# Reading a minibinder's interface with a DUF2589 protein

The target is a bacterial protein containing a DUF2589 domain, and the sequence here may cover just one domain of it.

Target sequence: MLTLENCIIKKYWPKDDKGEEDEIIRQLVIQAEAALESSSQVSELYNNMVRGLVQILFLDSLTGEEFMLPAATIKPFNIKQKKVKLSGGDENDYVKSEYAALTIVTKIPDTNGGAMLADLYQFFNIPIQMTVKELNLFSNTHPTPERSSQQPSQEIDE

The site combines a helix carrying Leu117, Tyr121 and Gln122, the loop from Phe124 to Pro127 that follows it, a strand running from Tyr12 to Pro14, and a patch between the acidic Asp60 and Glu65.

The starting design is a 93-residue minibinder: SVVEELLRKAKANPTALFLGRIPVRAKKGGKKEPHNVYIQQRQVRPGKVRVNLILVPADKFIGQADDSKNFIVPIDDEAEIKRRVDEFIKEVQ

Every structure and binding outcome described here is a computational prediction, not a measurement. Each trial alters the best design so far, called the parent, and is compared with it.

## Around the target's Tyr121 and Phe124

Predicted affinity following L19K turns out much higher. Leu19, on the binder's first strand, has no lasting contact with the target, whereas the lysine lies against the target's Tyr121. Its long chain and positive tip plausibly suit an aromatic ring. The pose also shifts, bringing binder Leu17 against target Gln122 and binder Arg42 against target Thr63, so the benefit may be spread out. This variant becomes the parent.

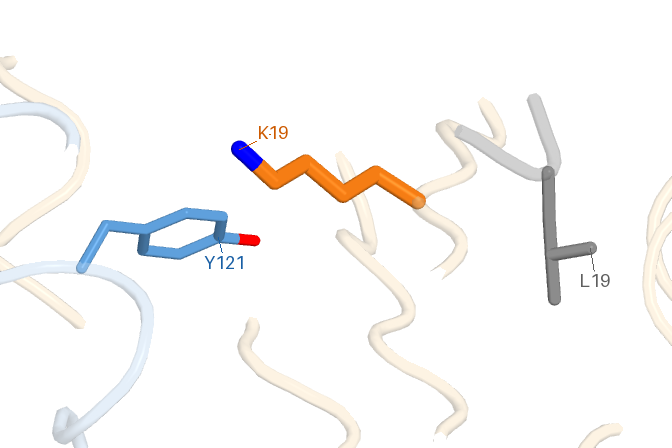
L19K beside Tyr121, with the old side chain in gray, the new one in orange and the target in blue, and the old binder laid onto the new pose. In every panel, a dashed line is a polar contact in that particular model; the text goes by what most predictions agree on, which may be fewer bonds.

For the I54L variant, the interface is predicted to bind far worse. Ile54, on the binder's third strand, rests against the target's Tyr121 and Phe124; with leucine, the model cannot place the binder reliably. Isoleucine branches closer to the backbone, which may suit both the strand and the space by those rings. Ile54 stays.

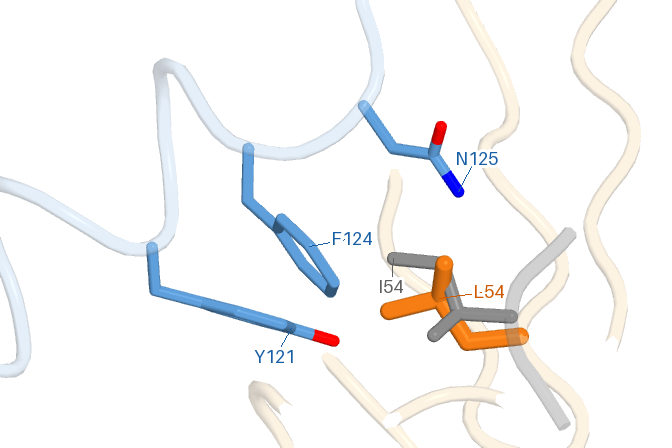
I54L with the target's Tyr121, Phe124 and Asn125.

When it comes to N52M, modelled binding gets much worse. Asn52, on the same strand, hydrogen-bonds to the target's Asn125 and to the backbone of Phe124, and lies against Ile126. Methionine has no amide to make those bonds, a likely reason why no dependable pose emerges. The change is dropped.

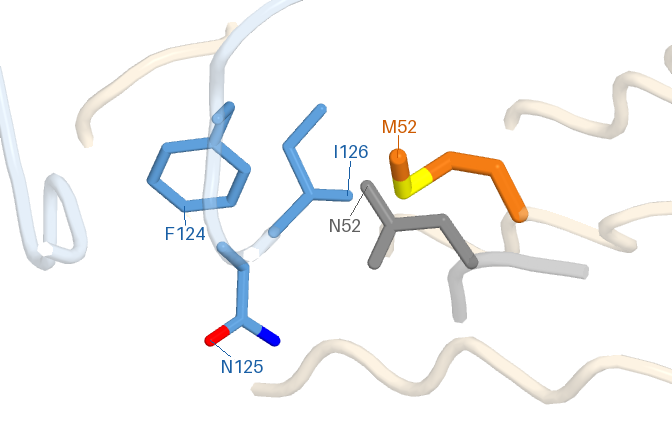
N52M with the target's Phe124, Asn125 and Ile126.

Given Q40S, the model expects diminished binding. Gln40, on the binder's second strand, leans on the target's Tyr121 and hydrogen-bonds to its backbone. Serine only grazes that residue, apparently too short for either job. The parent keeps glutamine.

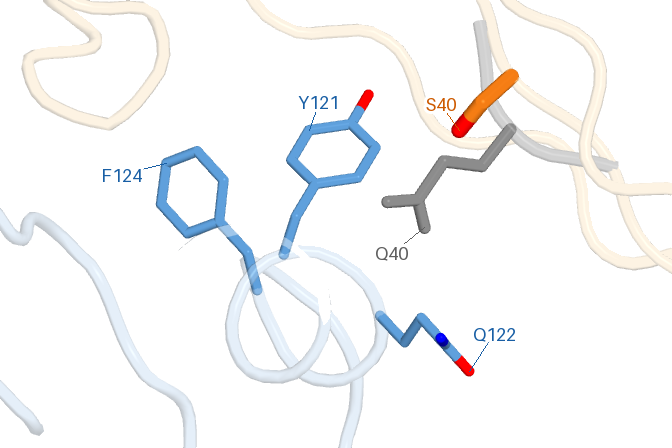
Q40S with the target's Tyr121, Gln122 and Phe124.

## The binder's loops and first two strands

The thing to know about L17F/R45Q/N52S/F61M is that it weakens the predicted interaction. In the binder's loops, Phe17 keeps leucine's contact with target Gln122 and adds Ser153, while Met61 meets the same target residues as Phe61: Tyr12, Trp13, Pro14 and Leu117. On the strands, Gln45 gives up arginine's faint contact with target Leu62, and Ser52 loses asparagine's hydrogen bonds.

Elsewhere, binder Lys19 gains a salt bridge to target Glu155, but binder Ile54 and Ser68 stop packing against Tyr121 and Asn125, respectively. Losing Asn52 is a reasonable suspect given N52M, though these changes cannot be separated. None is kept.

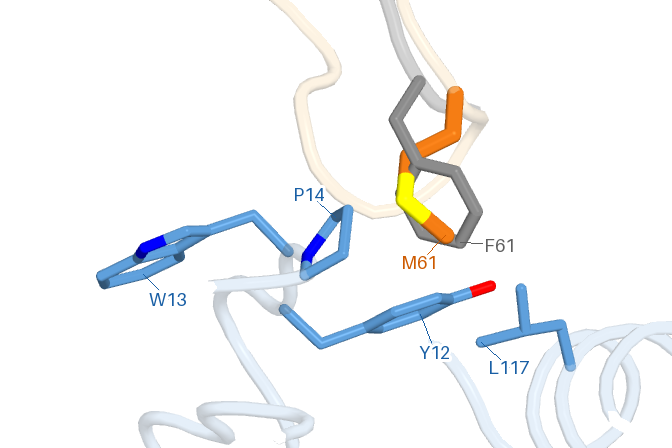
F61M with the target's Tyr12, Trp13, Pro14 and Leu117, the old binder laid onto the new pose.

In the model, K19M is seemingly a much weaker binder. Methionine lies against the target's Tyr121 just as lysine does, so the contacts alone don't explain the drop. Since leucine also fares poorly here, the positive charge may be what matters. Lys19 stays.

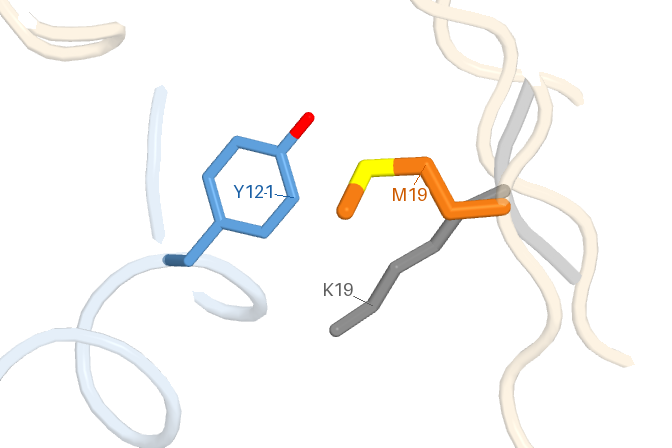
K19M beside the target's Tyr121.

Computed affinity following F61W turns out far lower. The binder's Phe61 nestles among the target's Tyr12, Trp13, Pro14 and Leu117, and with tryptophan there is no trustworthy pose. The larger ring system may not fit this hydrophobic patch, and the parent is retained.

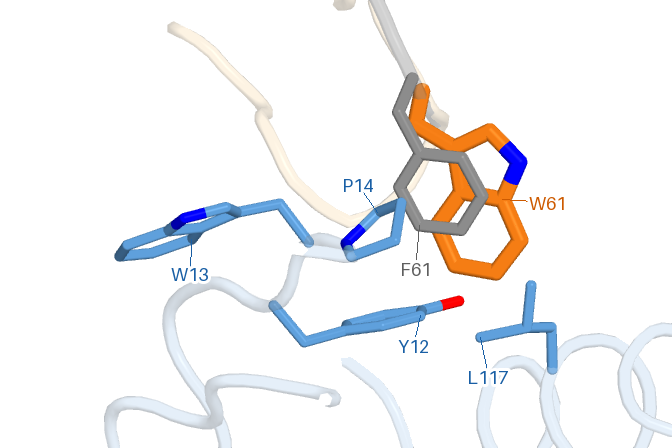
F61W with the target's Tyr12, Trp13, Pro14 and Leu117, the variant laid onto the parent's pose.

For the Q40I variant, the modelled interface binds much worse. Isoleucine still leans on the target's Tyr121 but cannot hydrogen-bond to its backbone, and binder Ile54 loses contact with that tyrosine. Together with Q40S, this suggests the position needs both reach and a polar tip. Gln40 remains.

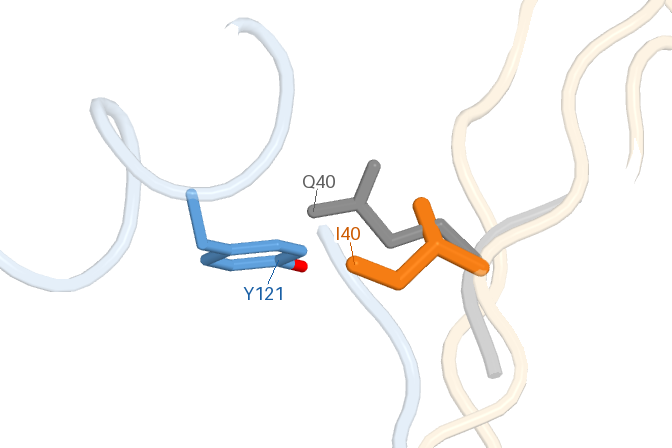
Q40I beside the target's Tyr121, the old binder laid onto the new pose.

As for R42L, predicted binding gets far worse. Arg42, on the binder's second strand, lies against the target's Thr63 and Glu65 and hydrogen-bonds to Gln122. Leucine leaves the binder without a convincing placement, probably because a short, nonpolar side chain cannot serve this polar, acidic spot. The change is discarded.

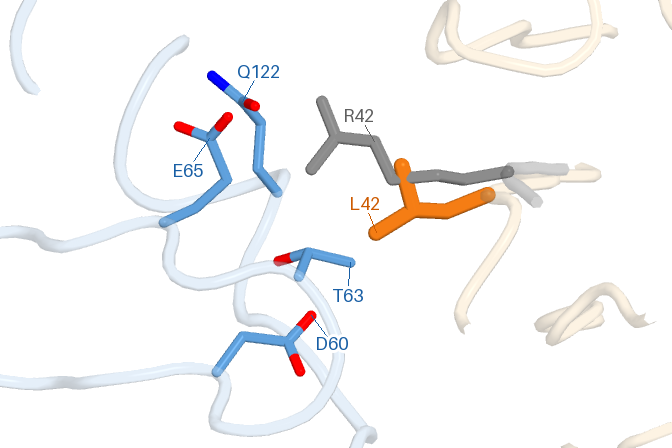
R42L with the target's Asp60, Thr63, Glu65 and Gln122, the variant laid onto the parent's pose.

## Along the target's loop at Asn125

Given I54L/S68A, the model expects reduced binding. Leu54 keeps isoleucine's contacts with the target's Tyr121 and Phe124 and adds Asn125. On the binder's fourth strand, Ala68 still sits against Asn125 but lacks serine's hydrogen bond to it, and binder Arg42 slips away from target Thr63. The earlier result makes leucine the likelier cause, and the pair is not kept.

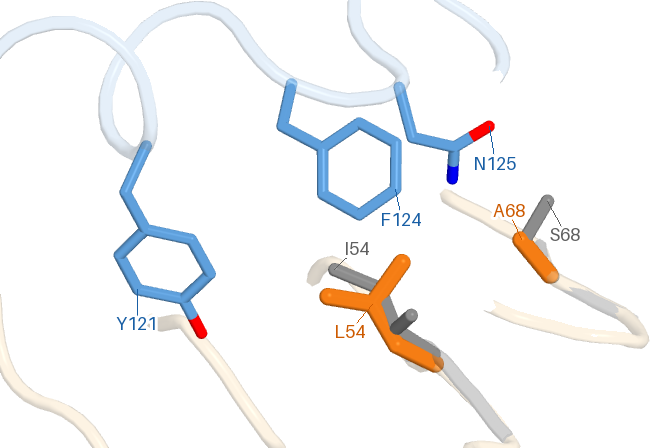
I54L/S68A with the target's Tyr121, Phe124 and Asn125, the old binder laid onto the new pose.

What R21A/L55D/S68A/N70H does is strengthen the predicted interaction. Binder positions 21 and 55, both on strands, have no persistent target contact before or after. Ala68 again trades a hydrogen bond for simple packing against target Asn125. His70, also on the fourth strand, preserves asparagine's hydrogen bond to the Asn125 backbone and adds contact with target Pro127.

A ring resting on proline is an appealing explanation, but no variant isolates it. The serine's hydrogen bond does look dispensable in this setting. All four changes pass into the new parent.

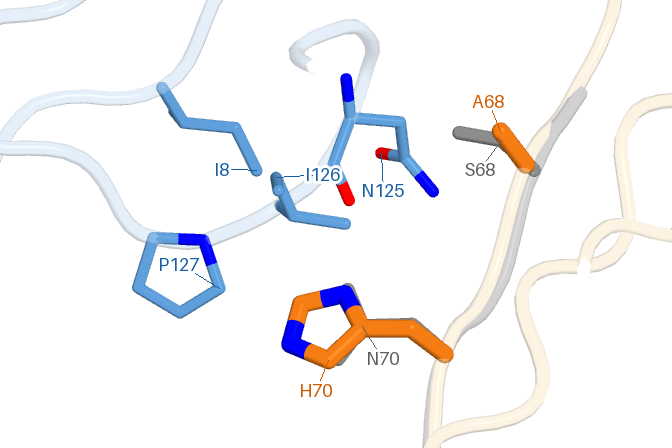
N70H and S68A with the target's Ile8, Asn125, Ile126 and Pro127.

## The target's Tyr12 strand and acidic patch

Modelled with the target, L17K/F61I/G63K/K69E is seemingly a far weaker binder. In the parent's loops, Leu17 meets target Gln122, Phe61 occupies the hydrophobic patch, and Gly63 makes a backbone-to-backbone hydrogen bond with target Tyr12. Lys69, on the fourth strand, only brushes target Asn125. The variant has no reliable pose. Losing the aromatic ring or the glycine's flexibility could be responsible, but the blame cannot be assigned, and the parent stands.

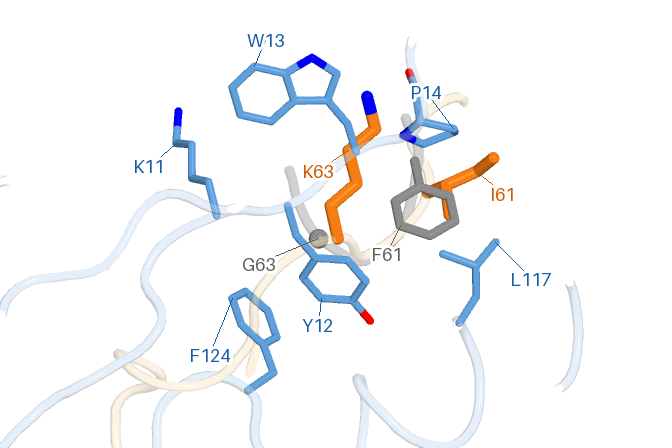
F61I and G63K with the target's Lys11, Tyr12, Trp13, Pro14, Leu117 and Phe124, the variant laid onto the parent's pose.

Predicted affinity following F18Q/I72L turns out higher. Position 18, on the binder's first strand, has no regular target contact as either residue, and position 72, on the fourth, just skims target Leu62 either way. Binder Arg42 gains a salt bridge to target Glu65, which may help, though the contacts don't reveal how the changes bring that about. Both are carried forward.

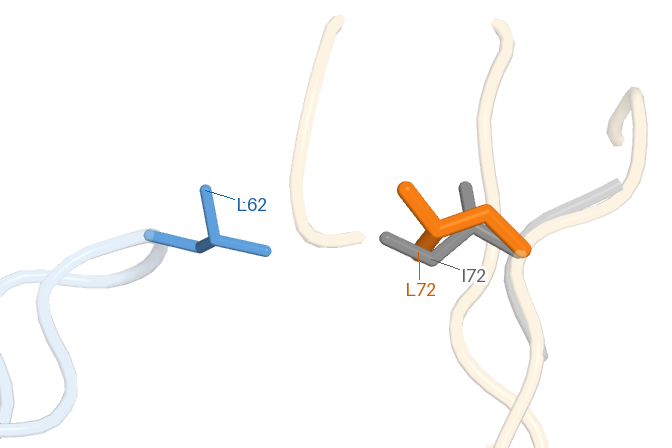
I72L beside the target's Leu62.

For the Q41M/I54L variant, the interface is expected to bind far worse. Position 41, on the binder's second strand, makes no sustained target contact before or after. Leu54 meets the target's Tyr121 and Phe124 as isoleucine does, but the pose shifts. Q41M may contribute, yet every variant with Leu54 falls behind its parent, suggesting that shape matters here. Neither change is kept.

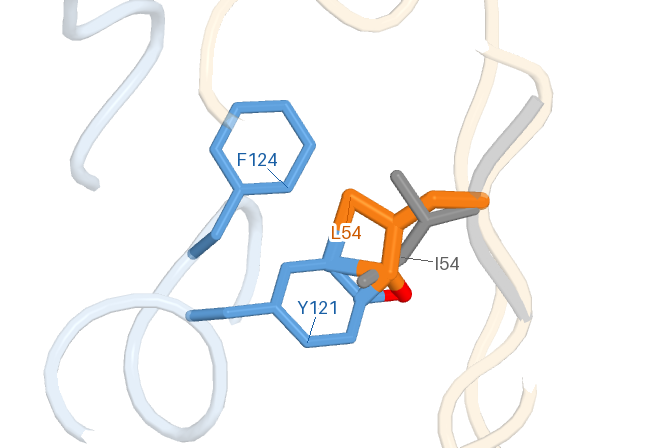
I54L with the target's Tyr121 and Phe124, the old binder laid onto the new pose.

When it comes to R50L/G63L, computed binding gets much worse. Arg50, on the binder's third strand, forms a salt bridge with target Asp60 and rests on Ile126, while Gly63 bonds to the backbone of target Tyr12. No credible pose survives. Leucine cannot pair with an acid and may strain a loop that suits glycine, so either change could be at fault. The parent stays.

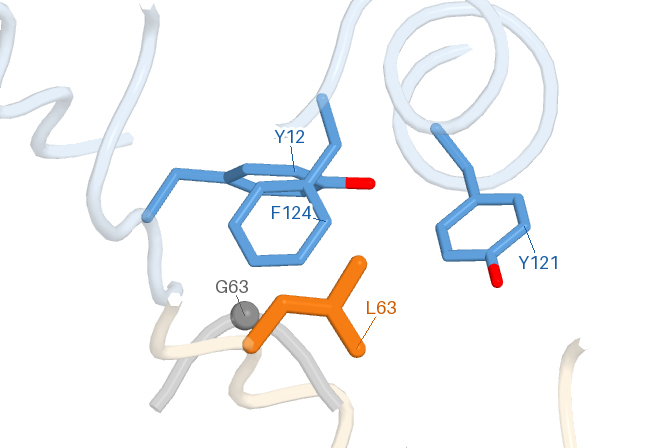
G63L with the target's Tyr12, Tyr121 and Phe124.

## The assembled interface

The best design overall carries F18Q/L19K/R21A/L55D/S68A/N70H/I72L. Its interface is modelled with confidence, and it is predicted to bind far better than the starting design.

Final sequence: SVVEELLRKAKANPTALQKGAIPVRAKKGGKKEPHNVYIQQRQVRPGKVRVNLIDVPADKFIGQADDAKHFLVPIDDEAEIKRRVDEFIKEVQ

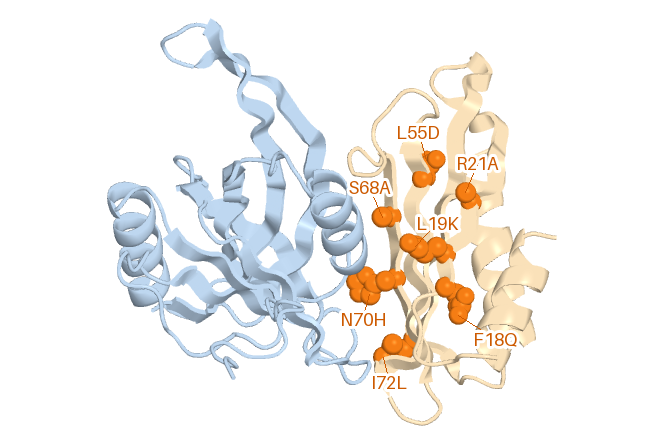
The whole final complex, with the target in pale blue, the binder in pale orange and side chains that differ from the start as orange spheres.

## What this target wants

Around the target's Tyr121, the predictions favor a long, positive lysine at binder position 19, a glutamine at 40 that reaches the backbone, and isoleucine at 54, lying against Phe124 as well. Along the target's loop, they favor the hydrogen-bonding amide of Asn52. Ala68 and His70 fit there too, though their support comes from a combined change.

At the hydrophobic patch by the target's Tyr12, the predictions favor phenylalanine at binder position 61 and, less certainly, glycine at 63. Facing the target's Glu65 and Asp60, they favor arginines at 42 and 50, with firmer evidence for 42.

They disfavor swapping these polar or charged side chains for hydrophobic ones, shortening Gln40, enlarging Phe61 and treating leucine as a stand-in for Ile54. Touching the same target residue is not enough: the predictions also depend on a side chain's shape and on what its tip can offer.